Side-chain swaps in a nanobody against 7,8-dihydroneopterin aldolase

The target is 7,8-dihydroneopterin aldolase: MLTIHLHKLLFHAHHGLYEEEKLLGNNFEVDISIKHQPITEKITSLEQTTNYAMVYKLVKQRMQQPTLLLETLAQEICEMILYNFMHAEEVSITIKKLNPPINNFHGSVGITFDLKRSSINPL

The starting nanobody, numbered sequentially along its chain, is: QLQLVESGGGLVQAGGSMRLSCAASRNIFLYLLGWHRQAPGKQRELVAKIAFIHTEYADSVKGRFTISRDNTKNTVYLQMNSLKVEDTAVYYCAARLLKTRRLYWGQGTQVTVSS

The predicted pose of the binder on its target:
Amino acid sequence: MLTIHLHKLLFHAHHGLYEEEKLLGNNFEVDISIKHQPITEKITSLEQTTNYAMVYKLVKQRMQQPTLLLETLAQEICEMILYNFMHAEEVSITIKKLNPPINNFHGSVGITFDLKRSSINPL
Amino acid sequence: QLQLVESGGGLVQAGGSMRLSCAASRNIFLYLLGWHRQAPGKQRELVAKIAFIHTEYADSVKGRFTISRDNTKNTVYLQMNSLKVEDTAVYYCAARLLKTRRLYWGQGTQVTVSS
């Protein structure tokens, strides 16, 4: 079982329900893990695995599109990954909003979304 | 409602090249896109499809046709090289939002390949 990790991806983006979030944006931290289909062969090429640089490119593209709910954003990123990387069997994403506009709040808020290939419609 | 309009079809000699375009009325970023074709007397068949980066092609067109998308212009393209008389058909653009089974179709554009 191969698992590919992208750790601590940092973005500035305009996700959220509040007008100040839409206008000023927030800093987000994203963690992704991708479980690959079982592999019984020696891995010698990018075609046999998931190219993490291309995963990052896809995630960056979606993070740049303002979204009201982090749950929606997370679900759609997981779907985009599964539709684009056919060796991926499961995807887990955690999205943290690092400076939420909550009065007297010190910390971050976030969600984790997990998606299996069996849960999506085929292409 | 998503509206799709194909263009770029016409008459071309065998061995030639042609590029089809499909303009969308809305942002296509979250859509899975494709091209289908229907020759006279035959069923409509998939030619090419593109998720966001991943592409797939019918065996009959592999190596000759290339699908691409330009999200900033809300346009999907089909580059057709080394055209054969058998490629003569009406070509349809198709789009599907990630979570739905519904396909949106264009009106089609005629491609005629003469020997």

All structures and binding effects described here come from computation, and none has been measured.

What does H54F do in the nanobody's CDR2 loop? It is predicted to impair binding. The histidine lies against target N84 and M86, with a backbone hydrogen bond to N84, whereas the mutant cannot be placed on the target with confidence. Histidine's smaller, polar ring may suit this spot better, but there are no reliable new contacts to compare. The starting sequence remains the working design.

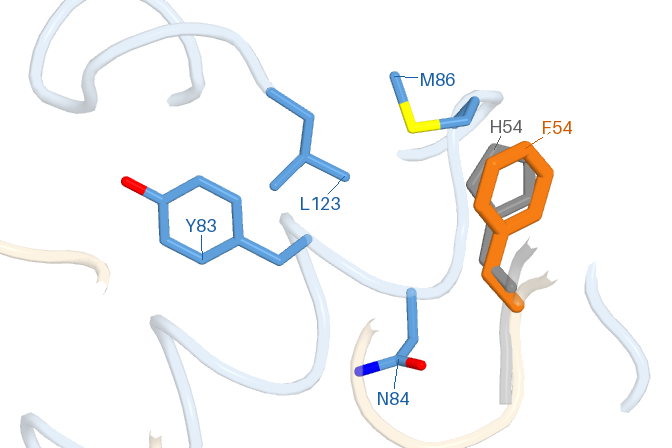
H54F, with the old side chain in gray, the new one in orange, and target Y83, N84, M86 and L123 in blue. Dashes in these pictures mark polar contacts in a single prediction; the text follows the consensus of the predictions, so the two can differ.

How does F52T fare in the same loop? Predicted binding is about the same, and the swap is not kept. Phenylalanine touches target L58, M80 and N84. Threonine keeps L58 and the backbone hydrogen bond to N84, trading the remaining packing for a side-chain hydrogen bond to N84. Binder L98 picks up target M80, so the gains and losses plausibly cancel.

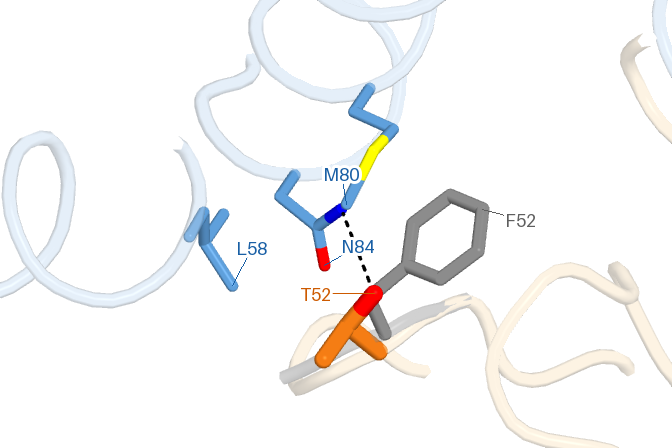
F52T beside target L58, M80 and N84.

What happens with R96G in CDR3? The modelled interaction gets much weaker, so arginine stays. It only grazes target Y83, N121, P122 and L123, yet the glycine mutant has no dependable bound position. Such light contacts do not explain so large a loss. One possibility is that glycine, being very flexible, lets the loop lose its shape.

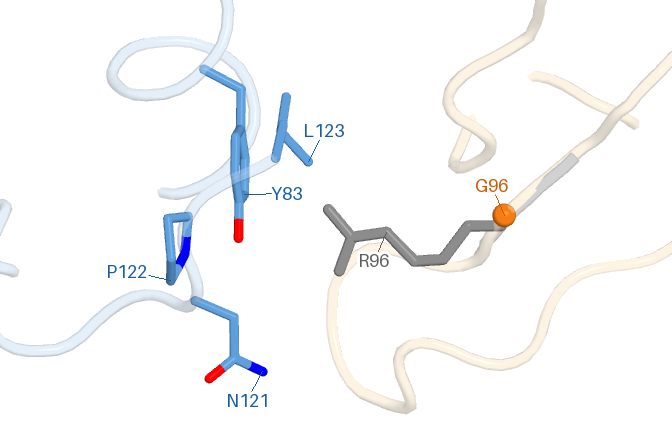
R96G with target Y83, N121, P122 and L123.

Does F52I change the picture in CDR2? The computed effect is roughly neutral, leaving the working design as it is. Isoleucine retains target M80 and the backbone hydrogen bond to N84 but gives up packing against L58 and N84. Binder I53 now reaches target F85, and binder L98 reaches target M80, which may make up for the missing ring.

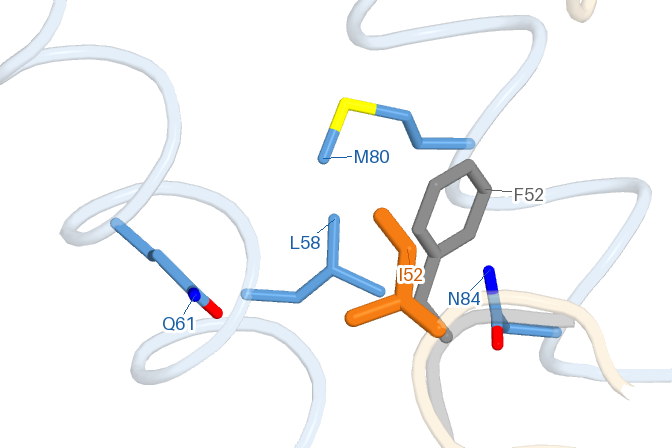
F52I among target L58, Q61, M80 and N84.

What about K99R in CDR3? This swap is predicted to improve binding, and it enters the working design. Lysine hardly reaches target E79 and N121. Arginine settles against target Q75 and E79 and forms salt bridges with E76 and E79. The charge is unchanged, so the benefit probably comes from arginine's longer reach and broad guanidinium group, both well suited to an acidic stretch of helix.

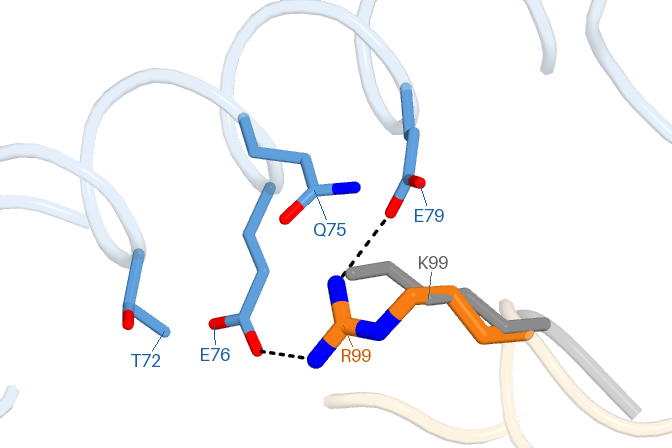
K99R alongside target T72, Q75, E76 and E79.

With R99 in place, what does F52N do? The modelled interaction gets stronger, and N52 is carried forward. Asparagine gives up phenylalanine's contact with target M80 but preserves the packing against L58 and N84 and the backbone hydrogen bond to N84, while adding a side-chain hydrogen bond there. Binder I53 gains target N84 and F85, and binder E56 meets target L123. Combining a polar bond with close packing around N84 may be what helps.

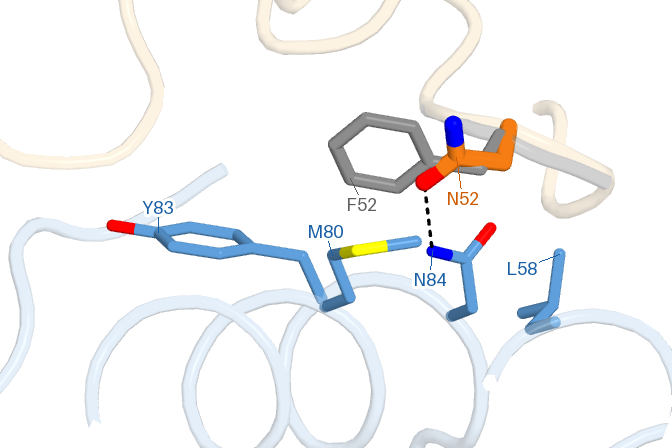
F52N with target L58, M80, Y83 and N84.

How does the design respond to E56T, further along CDR2? Predicted binding is far weaker, and the swap is dropped. Glutamate rests against L123, the target's last residue, while threonine finds no lasting partner. The nanobody shifts: its L32 and K49 lose target L123, including a hydrogen bond from K49 to that residue's backbone. New contacts from binder L30 to target E79 and from binder N71 to target Q61 and Q65 do not compensate. E56 may help hold the target's tail in place.

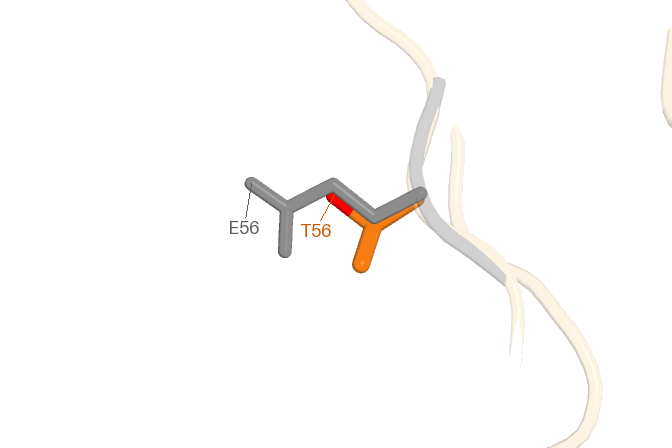
E56T with the old binder laid onto the new pose, and no target residue near enough to be drawn.

What comes of L97R in CDR3? It is computed to be strongly favorable and joins the working design. Leucine has no consistent contact with the target, whereas arginine forms a salt bridge with target E76. Its neighbors engage too: binder R96 hydrogen-bonds to target Y83, binder L98 meets target E76, and binder R99 reaches target T72. The added charge pair seems to seat the whole loop against the acidic helix.

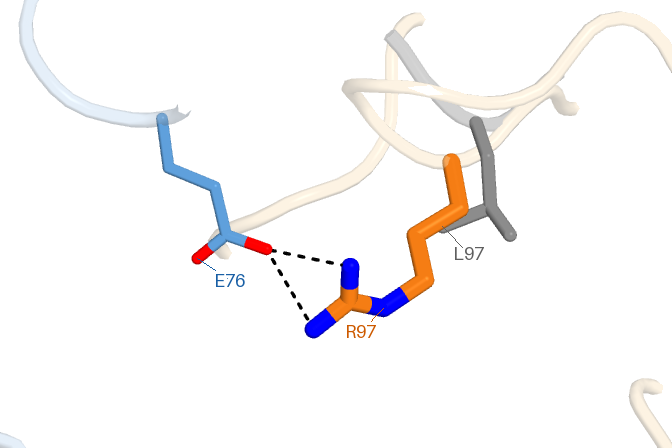
L97R and target E76.

Does N52T matter in this setting? The modelled interaction hardly changes, and N52 stays. Threonine keeps the contact with target L58 and the backbone and side-chain hydrogen bonds to N84, though it no longer packs against N84. Binder I53 also loses target F85, and binder E56 loses target L123. Threonine has now matched phenylalanine in one background and asparagine in another, so asparagine's advantage may depend on context.

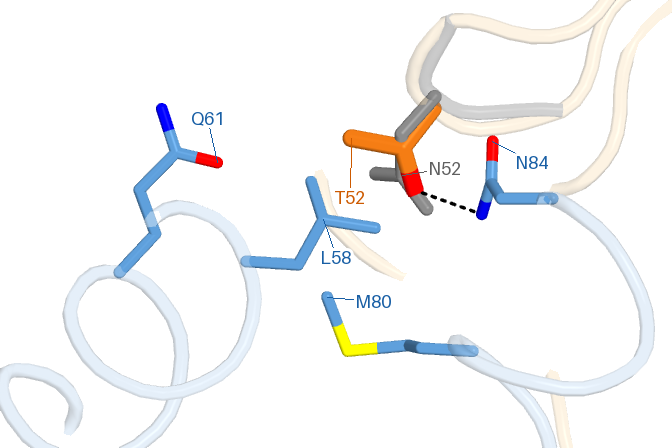
N52T near target L58, Q61, M80 and N84.

What is the effect of L98Y in CDR3? Predicted binding is weaker, so leucine is retained. Leucine fits among target E76, M80 and Y83. Tyrosine keeps M80 and Y83 and adds a backbone hydrogen bond to Y83, but loses E76. Despite some new packing elsewhere, binder L32 and R96 lose their respective packing and hydrogen bond with target Y83, suggesting that the larger ring disturbs the fit around it.

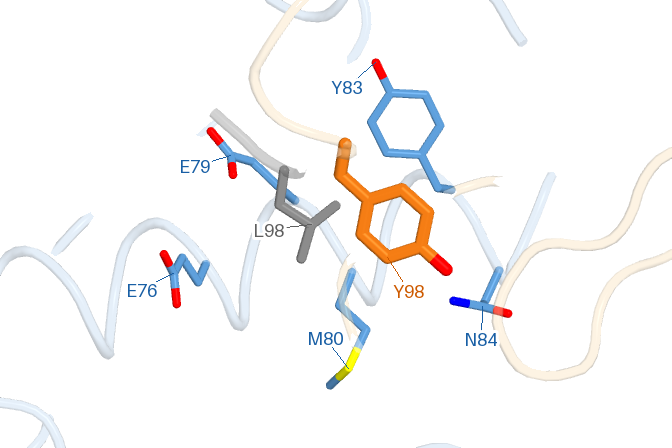
L98Y amid target E76, E79, M80, Y83 and N84.

What does R99K do now that R97 is present? The return to lysine is computed to be unfavorable and is not adopted. Lysine still lies against target Q75 and E76, with a hydrogen bond to Q75 and a backbone hydrogen bond to E79. It lacks arginine's salt bridge to E76 and contact with T72, which apparently outweigh new hydrogen bonds from binder T100 and R101 to target N121.

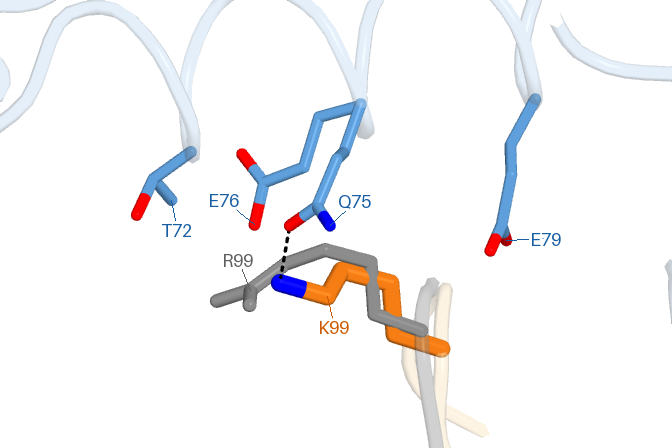
R99K alongside target T72, Q75, E76 and E79.

How does L98A compare with the working design? The modelled interaction gets weaker, and the mutant is set aside. Alanine touches target E79 and Y83 but misses leucine's contacts with E76 and M80. Binder R96 loses its hydrogen bond to target Y83, and binder R99 loses target T72 and its backbone bond to E79. Taken with the tyrosine result, this suggests a space sized for leucine.

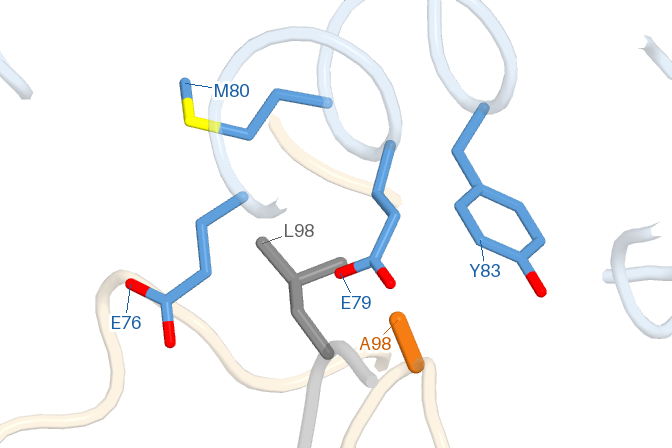
L98A with target E76, E79, M80 and Y83.

Back in CDR2, what follows from H54V? It is predicted to impair binding severely, so histidine remains. Valine still touches target N84, but the backbone hydrogen bond and the contact with M86 disappear. Further away, binder E56 loses target L123, R96 its bond to target Y83, and R99 its contact with target T72. Since phenylalanine also falls short, hydrophobic bulk appears to be no substitute for histidine's shape and polarity.

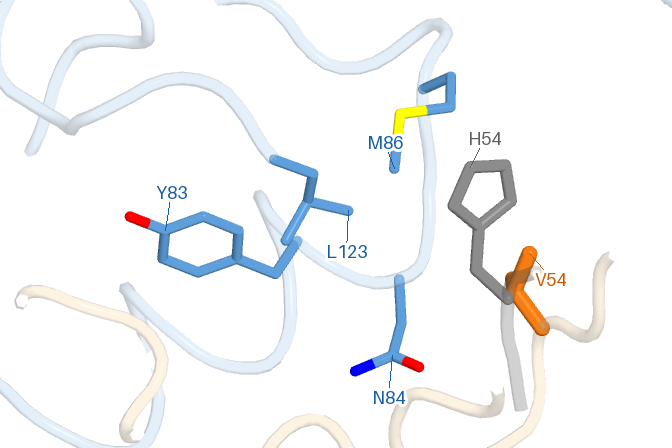
H54V beside target Y83, N84, M86 and L123.

Does F29Y in CDR1 make a difference? Predicted binding stays about level, and F29 is kept. Either ring lies against target Q61, R62, Q65 and M80. Tyrosine adds a hydrogen bond to the backbone of R62, and binder L30 gains target E76. The new bond may simply repay the cost of taking the hydroxyl out of water.

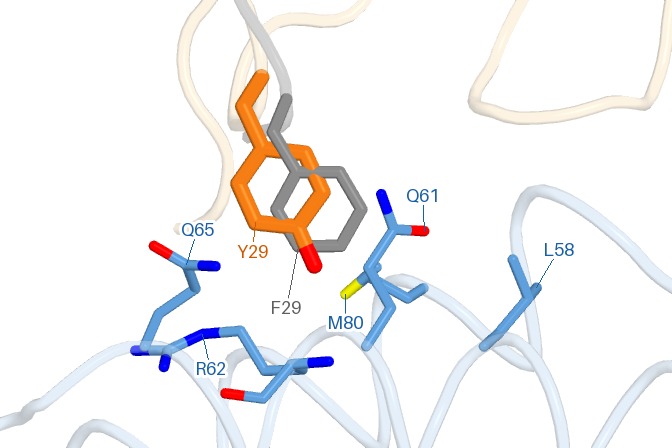
F29Y among target L58, Q61, R62, Q65 and M80.

What does R101S do in CDR3? It is computed to be essentially neutral, and the working design is unchanged. Arginine and serine alike only brush target N121. Positive charge seems to matter little at this position, where it has no acidic partner on the target.

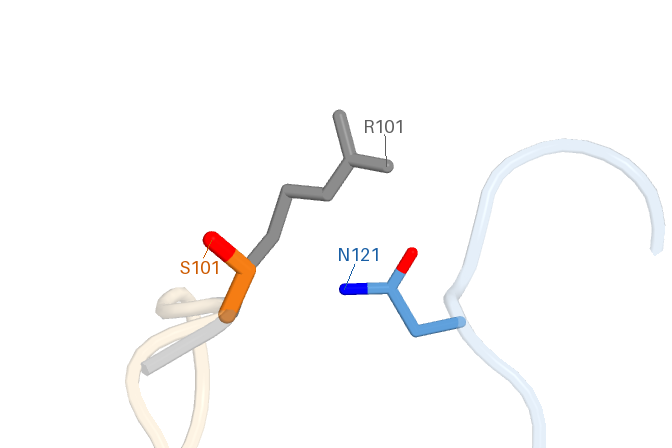
R101S and target N121.

And R101Q, at the same position? The modelled interaction is again about as strong, so R101 stays. Glutamine turns the glancing contact with target N121 into a hydrogen bond, while binder L98 loses target E76. These changes may offset each other, or a bond at this edge may be worth little.

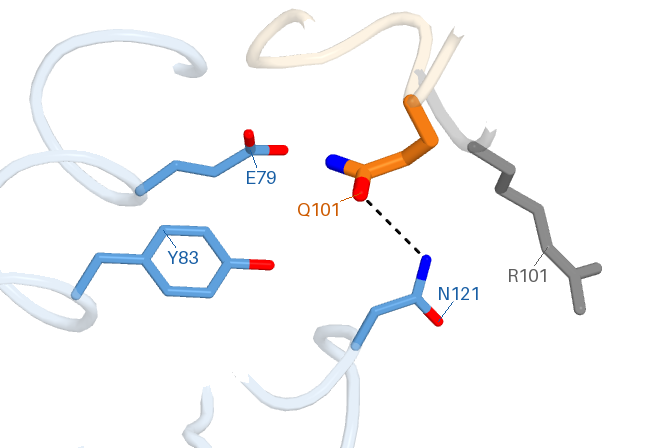
R101Q near target E79, Y83 and N121.

How does L98D play out? Predicted binding is much weaker, and the swap is rejected. Aspartate gives up leucine's packing against target E76 and M80 and puts a negative charge close to target E79. It makes a hydrogen bond to target Y83 and a backbone one to N121, but binder R96 loses its own bond to Y83, and binder R99 no longer packs against target T72 and Q75. Charge repulsion on top of lost hydrophobic contact is the likely cause.

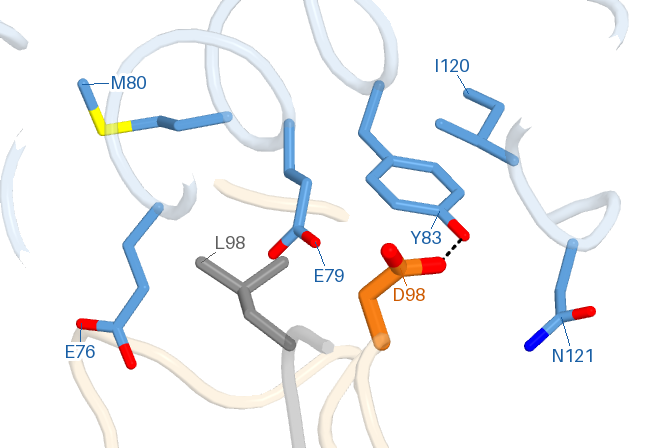
L98D with target E76, E79, M80, Y83, I120 and N121.

What happens with L32V in CDR1? The swap is predicted to impair binding and is left out. Leucine spans target Y83 and L123, while the shorter valine reaches only L123. Binder L30 and H54 gain some packing, but binder R96 loses its hydrogen bond to target Y83, and binder L98 and R99 lose target E76 and T72, respectively. Leucine's reach to Y83 may help support the fit of CDR3.

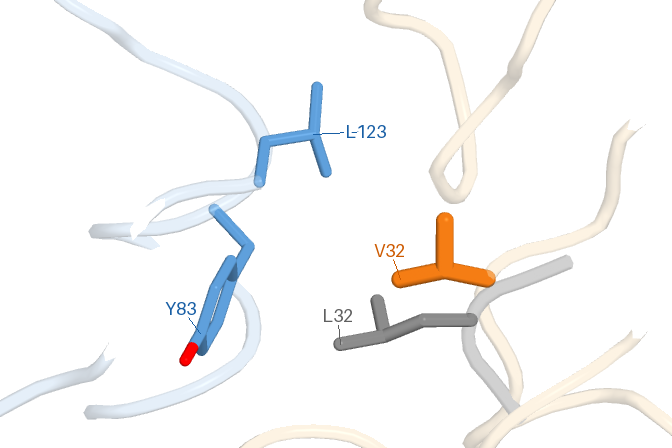
L32V beside target Y83 and L123.

The best design of the series carries F52N/L97R/K99R. Its predicted binding is far stronger than that of the start, and its interface is modelled with confidence.

Its sequence is: QLQLVESGGGLVQAGGSMRLSCAASRNIFLYLLGWHRQAPGKQRELVAKIANIHTEYADSVKGRFTISRDNTKNTVYLQMNSLKVEDTAVYYCAARRLRTRRLYWGQGTQVTVSS

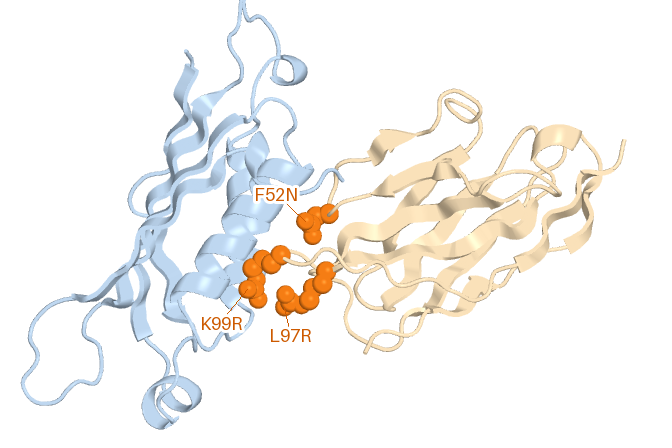
The whole final complex, with the target in pale blue, the binder in pale orange, and side chains that differ from the start as orange spheres.

So what does this target want from a binder? At the target helix bearing E76 and E79, the predictions favor arginine at binder positions 97 and 99, each paired with E76 in the final model. Lysine does less well at 99. Between them, position 98 is best filled by leucine, which covers target M80 and Y83, while binder L32 links target Y83 to L123. Binder R96 is worth keeping too, and in the final model it hydrogen-bonds to target Y83 and the backbone of P122.

Around target N84, the models favor backbone hydrogen bonds from binder positions 52 to 54, with asparagine or threonine at 52 and histidine at 54. Binder K49 and E56 meet the target's terminal L123. Either phenylalanine or tyrosine serves at binder position 29, against target Q61, R62, Q65 and M80, and binder position 101 accepts arginine, serine or glutamine.

The predictions argue against glycine at binder position 96, threonine at 56, hydrophobic replacements at 54, a shorter side chain at 32, and a bulkier, smaller or especially an acidic one at 98. An extra hydrogen bond alone is no assurance of stronger predicted binding, particularly when it comes at the expense of nearby packing.